# Editing a minibinder against a chitinase

The target is a chitinase from Gammaproteobacteria, possibly a single domain of it.

Target sequence: MFSSAKAFNQYIGDWDTSKVKTMSAMFMFAHTFNQNISHWDTSSVAYMSDTFRGEKAFNQPIGSWDTSNVLNMRQMFMFSETFNQNISRWNTSRVENMDRMCNDATRFSQDLTNWNVNNVYTHQMFSDYSALKKEQLPYFIN

Starting binder: DEDEEDVMAARIGMRMLMEQLKKGSPDDIADEIEDLIDEVDEAETIEDFKEIAKKLFAILEKA

Folding the sequences together gives this model.
Amino acid sequence: MFSSAKAFNQYIGDWDTSKVKTMSAMFMFAHTFNQNISHWDTSSVAYMSDTFRGEKAFNQPIGSWDTSNVLNMRQMFMFSETFNQNISRWNTSRVENMDRMCNDATRFSQDLTNWNVNNVYTHQMFSDYSALKKEQLPYFIN
Amino acid sequence: DEDEEDVMAARIGMRMLMEQLKKGSPDDIADEIEDLIDEVDEAETIEDFKEIAKKLFAILEKA
Repeated sequence: MFSSAKAFNQYIGDWDTSKVKTMSAMFMFAHTFNQNISHWDTSSVAYMSDTFRGEKAFNQPIGSWDTSNVLNMRQMFMFSETFNQNISRWNTSRVENMDRMCNDATRFSQDLTNWNVNNVYTHQMFSDYSALKKEQLPYFIN
Repeated sequence: DEDEEDVMAARIGMRMLMEQLKKGSPDDIADEIEDLIDEVDEAETIEDFKEIAKKLFAILEKA
């Protein structure tokens, strides 16, 4: 008999995500989730709000994800306890909302200065209580 | 407002996750997950979704 955590991880790991449009809050309530999902095809995803909000264990190398169609990253890593993977190469050019994206992401410290944030119209408390330093922040235009 | 956005995000995310898990489950487990999906559709608060998540993981523990 598989434990509930093992069965959960196995079903999610093999998921064909090529047509998935939203990942909003997908792991918000799966606090111990830490499967390597770097292979997921995220090219159709438009919404990544809250995806890893409140995650205690997740720290997998998702810097390889295609984010070019993403519009919303609100609270994506809010209250993330361990995440600190290099996401500096994400294409953020279509993102409109980064409110609280890294708020209380207490271990997160990556260079985000190359992010294109020209379409970000709101970024309240983007990095409050994270490990991000001022010199690592995106150059927000408003 | 932000509370409504949090609720909508949680509903959509949990619904998608539960539909994927249902597809991989034995019939009796899938039926229990289907009942929880009905609860997700009627949930109004983040606390409601937390309680539904607890029920989901309890169901998966039985499998």

All structures and binding outcomes here come from computation, not from experiment.

## The surface around target Phe29 and Ala25

Round 1: What does A10W do in the binder's first helix?

Prediction: Predicted affinity decreases sharply. Binder Ala10 rests against target Phe29, and with tryptophan no reliable binding arrangement emerges, perhaps because the large ring has no room. The starting design remains the baseline, the best design so far, on which each round builds.

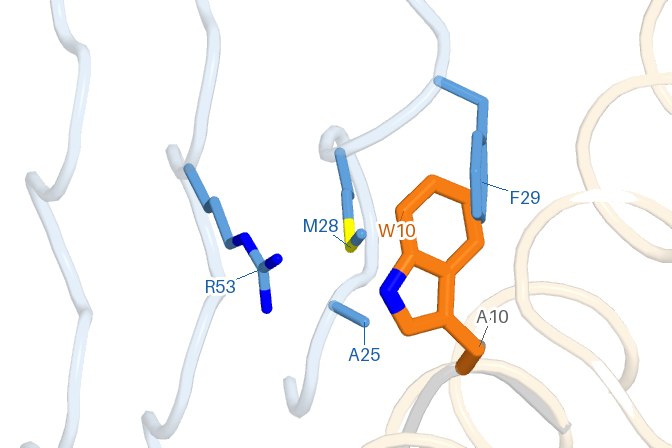
A10W overlaid on the earlier pose near target Met28 and Phe29, with the old side chain gray, the new one orange and target residues blue. Throughout, dashed lines are the polar contacts of just the one model drawn; the description keeps to bonds found in a majority of the models.

Round 2: How does I46K fare in the third helix?

Prediction: Predicted affinity is far lower, and the edit is dropped. Binder Ile46 lies against target Met28 and Phe29, whereas the lysine variant cannot be placed with confidence. A charge probably suits this greasy patch poorly.

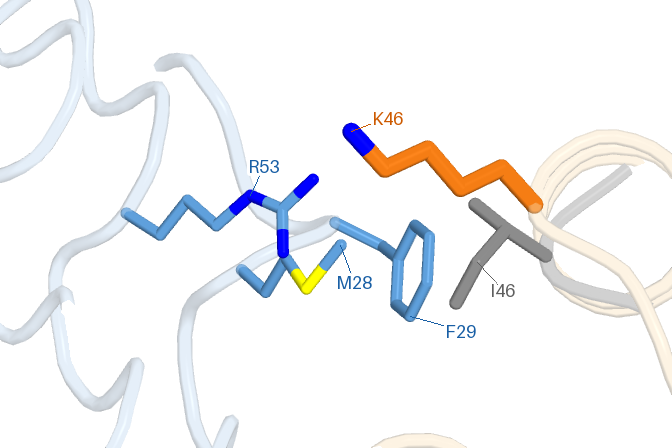
I46K overlaid on the earlier pose, beside target Met28, Phe29 and Arg53.

Round 3: What follows from A9V?

Prediction: Predicted affinity is about the same, so the baseline stays. Valine fits against target Ser24, Ala25 and Asp50, which alanine only grazes. Further along the first helix, binder Met16 loses target Val20, possibly offsetting the gain.

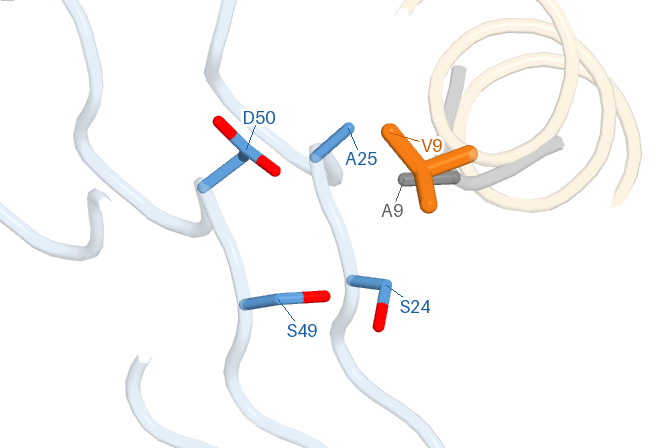
A9V with target Ser24, Ala25, Ser49 and Asp50.

## The aromatic side chains of target Trp15, Tyr11 and Phe8

Round 4: What happens with Q20V?

Prediction: Predicted affinity decreases, and the binder keeps Gln20. Both side chains touch target Trp15, so the contacts do not explain the loss. Valine's weaker preference for helices may contribute.

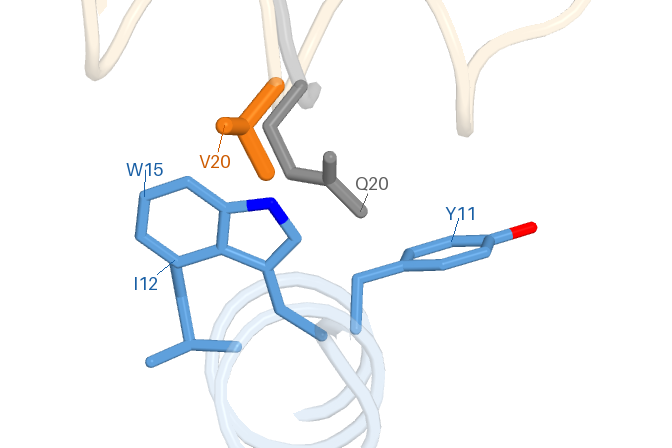
Q20V with target Tyr11, Ile12 and Trp15.

Round 5: What does G24Q do at the end of the first helix?

Prediction: Predicted affinity increases, and G24Q joins the baseline. Glutamine lies against target Tyr11, which glycine hardly reaches, and covering that ring plausibly helps. Elsewhere, binder Met16 gains target Met26, while binder Gly13 loses its backbone hydrogen bond to target Ser24.

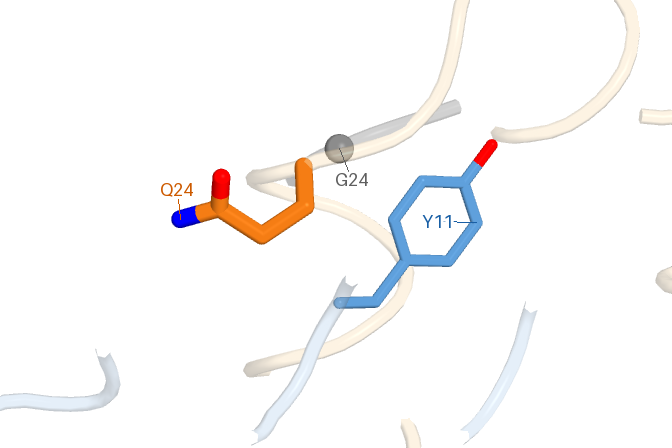
G24Q beside target Tyr11.

Round 6: How does A9H/K50A/F57Y compare?

Prediction: Predicted affinity holds roughly level, and none of the edits is kept. Binder His9 reaches target Tyr47, and binder Ala50 still touches target Phe29. Binder Tyr57 keeps target Phe8 and Ala30, leaves Ser4 and hydrogen-bonds to the Met26 backbone. The binder shifts, adding packing along its first helix but breaking its Asp6 links to target Arg53 and Gln75, so gains and losses may cancel.

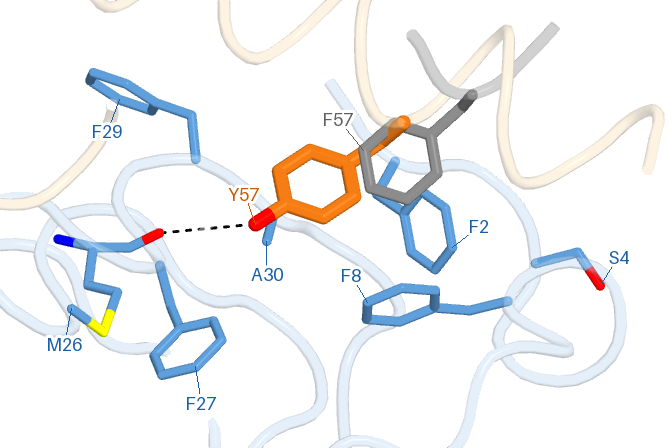
F57Y with target Phe8, Met26 and Ala30.

## The charged patch and the loop around target Ser24

Round 7: What is the effect of D6R?

Prediction: Predicted affinity decreases steeply, and the edit is dropped. Binder Asp6 forms salt bridges with target Arg53 and Arg74 and a hydrogen bond with target Gln75. The arginine variant yields no dependable complex, plausibly because attraction turns to repulsion in this baseline.

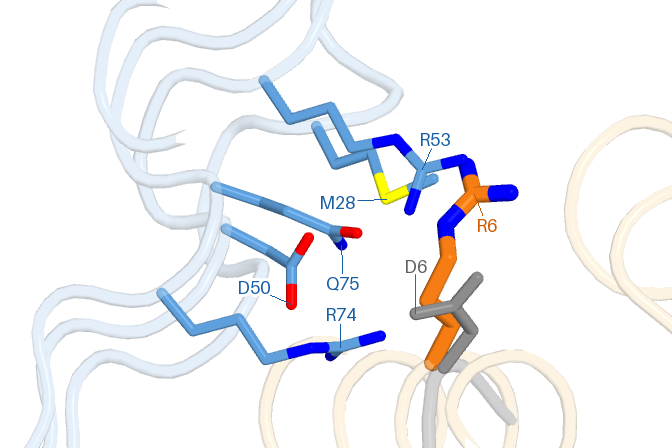
D6R overlaid on the earlier pose, near target Asp50, Arg53 and Arg74.

Round 8: What comes of D6Y/Q20L/E61T?

Prediction: Predicted affinity is much lower, leaving the baseline unchanged. The edits remove the charge of binder Asp6, take away binder Gln20's hydrogen bond to target Trp15 and shorten the side chain facing target Ser4. The binder's placement becomes uncertain, and no single edit can be blamed.

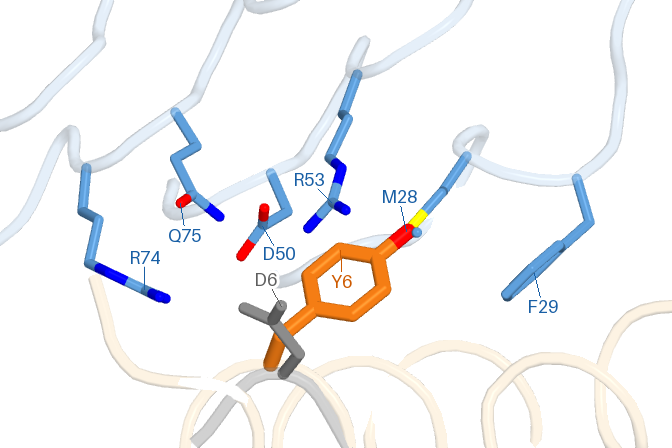
D6Y overlaid on the earlier pose, near target Arg53, Arg74 and Gln75.

Round 9: How does A9H/G13S/F57Y fare?

Prediction: Predicted affinity is higher, and all three edits enter the baseline. Where glycine only brushes target Ser24, binder Ser13 nestles against target Thr22, Met23 and Ser24 and hydrogen-bonds to the Ser24 backbone. Binder His9 meets target Thr22 and Tyr47, and binder Tyr57 bonds to the target Met26 backbone. The binder again shifts, parting its Asp6 from target Arg53 and Gln75. The advantage over round 6 could come from adding Ser13, retaining binder Lys50, or both.

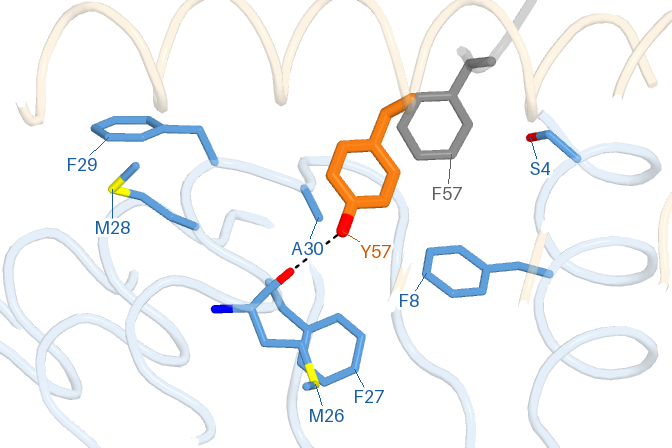
F57Y with target Ser4, Phe8, Met26 and Ala30.

Round 10: What does M16I change?

Prediction: Predicted affinity is essentially unchanged, so the binder keeps Met16. Either side chain leans on target Trp15, suggesting that both hydrophobic shapes serve.

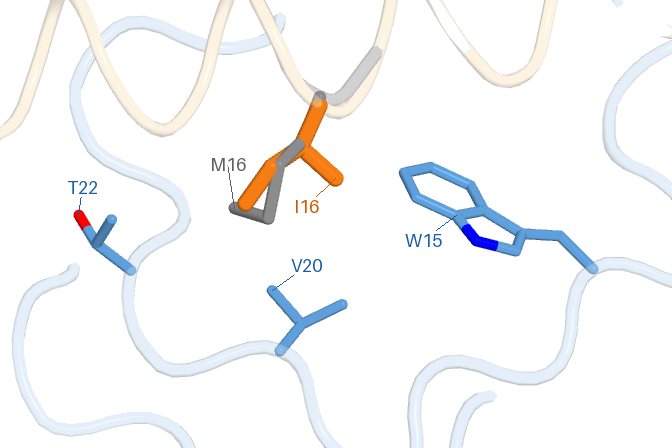
M16I with target Trp15, Val20 and Thr22.

Round 11: What happens with A10I?

Prediction: Predicted affinity is lower, and binder Ala10 stays. Isoleucine presses on target Ser24 and Ala25, which alanine only skims, and binder Asp6 is no longer near the like-charged target Asp50. These seemingly helpful changes do not explain the result, though the branched side chain may crowd the loop.

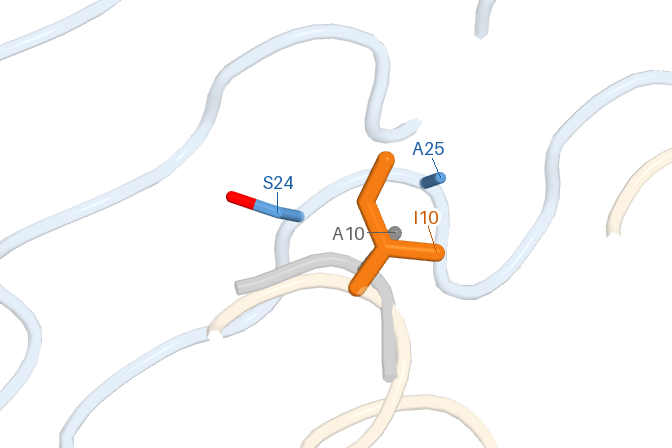
A10I with target Ser24 and Ala25.

Round 12: How does D6Q compare?

Prediction: Predicted affinity is similar, and the edit is set aside. Glutamine gives up the salt bridge to target Arg74 but avoids repulsion from target Asp50 and hydrogen-bonds to target Ser49, apparently an even trade. Binder Glu61 also loses target Ser4.

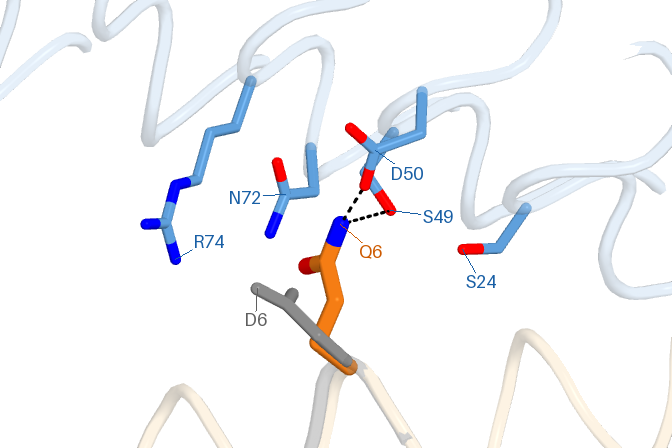
D6Q with target Ser49, Asp50 and Arg74.

## The rim near target Ser4 and Asp99

Round 13: What does E61D do late in the third helix?

Prediction: Predicted affinity stays level, and the binder retains Glu61. Aspartate keeps the contact with target Ser4 and adds a hydrogen bond to it, while binder Glu2 pairs with target Arg74. Competition from water may limit the value of such polar links.

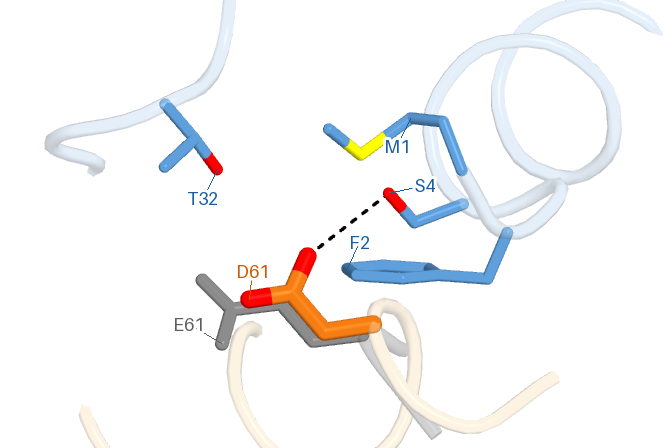
E61D with target Phe2, Ser4 and Thr32.

Round 14: What follows from E2R/P26F/A63N in the binder's loops?

Prediction: Predicted affinity is about the same, so the baseline stands. Binder Arg2 trades a hydrogen bond to target Asn97 for a salt bridge with target Asp99, but sits near the positive target Arg74. Binder Phe26 and Asn63 make no lasting contact, replacing residues that scarcely reach the target.

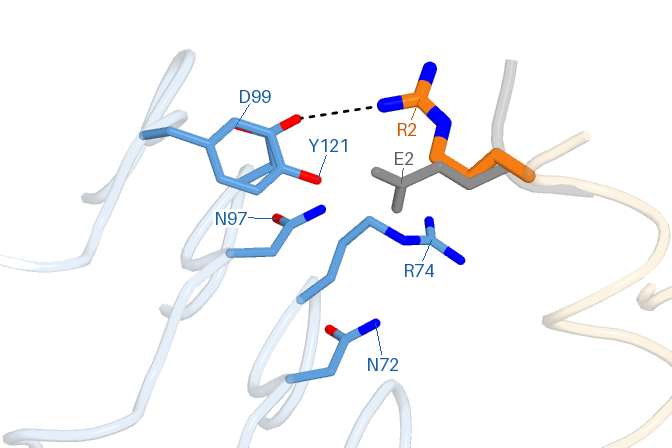
E2R with target Arg74, Asn97 and Asp99.

## The surface around target Met28 and Asp50

Round 15: What is the effect of I46M?

Prediction: Predicted affinity increases, and I46M is carried forward. Methionine keeps isoleucine's contact with target Met28 and also reaches target Asp50. Its flexible chain probably follows the surface better, without the charge that lysine brings in round 2.

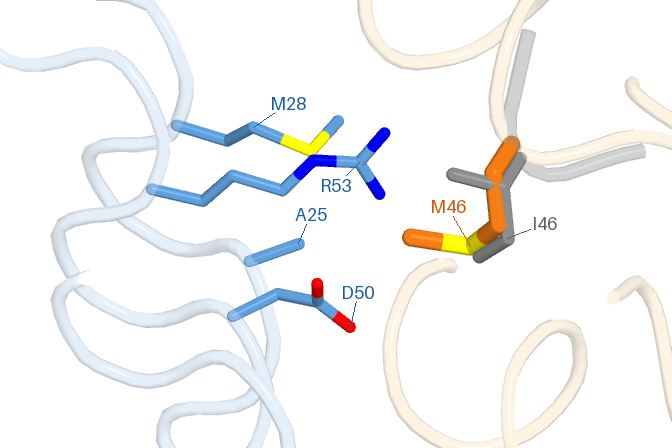
I46M with target Ala25, Met28, Asp50 and Arg53.

Round 16: What comes of A10K/Y57W/A63I?

Prediction: Predicted affinity hardly moves, and the edits are not kept. Binder Lys10 forms a salt bridge with target Asp50 but lies near target Arg74. Binder Trp57 adds target Phe27 and a hydrogen bond to the target Met28 backbone, and binder Ile63 reaches target Ser4. Meanwhile, binder Leu21 exchanges target Tyr11 and Ile12 for Phe8. The individual effects cannot be separated.

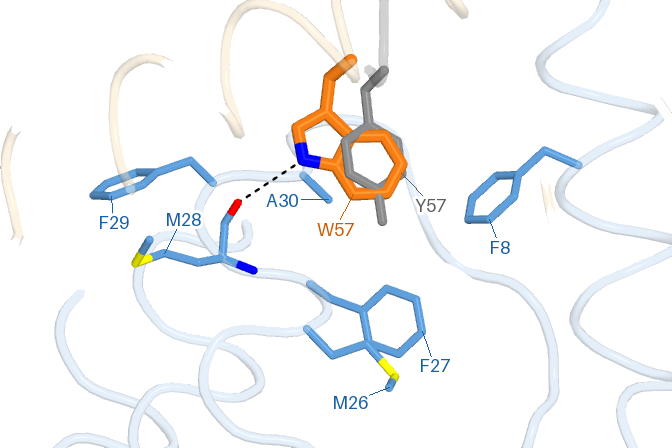
Y57W with target Phe8, Phe27, Met28 and Ala30.

Round 17: How does S13Q fare?

Prediction: Predicted affinity decreases greatly, so binder Ser13 stays. Glutamine preserves the hydrogen bond to the target Ser24 backbone, but its packing moves from Ser24 to target Met26. Binder Leu17, Leu21 and Pro26 lose target Met26, Ile12 and Tyr11 respectively, although Leu17 gains target Phe8. The longer side chain seems to disturb how the helix sits.

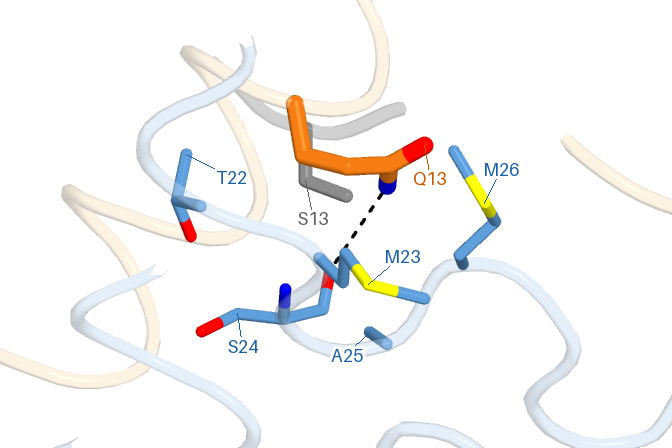
S13Q with target Thr22, Met23, Ser24 and Met26.

Round 18: What does D6R do on the present baseline?

Prediction: Predicted affinity is roughly unchanged, and the binder keeps Asp6. Arginine swaps the salt bridge with target Arg74 for one with target Asp50, while lying near the positive target Arg53 and Arg74. Asp6 has fewer partners now than in round 7, which may be why the same edit is tolerated.

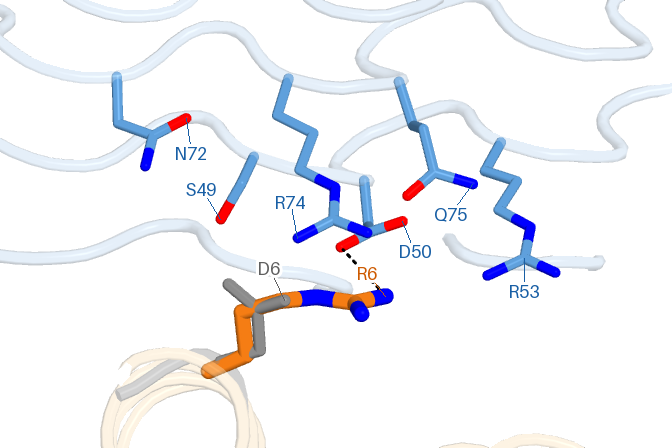
D6R with target Asp50, Arg53 and Arg74.

## The whole interface

The best design carries A9H/G13S/G24Q/I46M/F57Y. Its predicted affinity is far higher than the starting design's, and its interface is modelled with confidence.

Final binder: DEDEEDVMHARISMRMLMEQLKKQSPDDIADEIEDLIDEVDEAETMEDFKEIAKKLYAILEKA

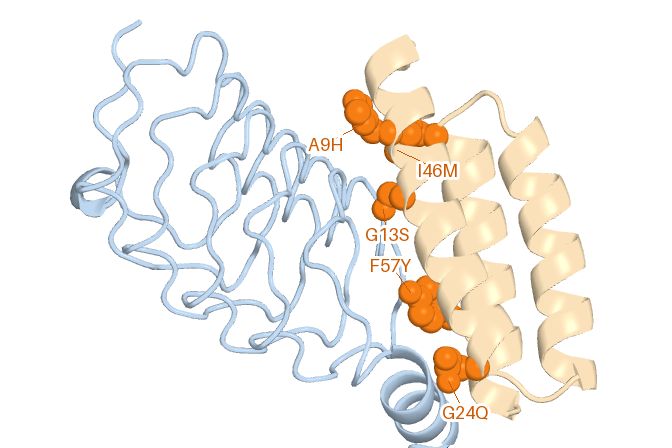
The final complex, with the target pale blue, the binder pale orange and side chains that differ from the start as orange spheres.

On the binder's first helix, the predictions favor small residues facing the target loop from Thr22 to Ala25: Ala10 and Ser13, the latter adopted together with His9 and Tyr57. Hydrophobic side chains at binder positions 12, 16, 17 and 21 extend the interface, and glutamines at 20 and 24 cover target Trp15 and Tyr11. On the third helix, the favored design has methionine at 46 against target Met28, lysine at 50 against target Phe29, and an aromatic ring at 57 with leucine at 60 against target Phe8.

The predictions argue against tryptophan or isoleucine at binder position 10, glutamine at 13, valine at 20 and lysine at 46. A negative charge at binder position 6 appears to matter chiefly when it can reach both target Arg53 and Arg74.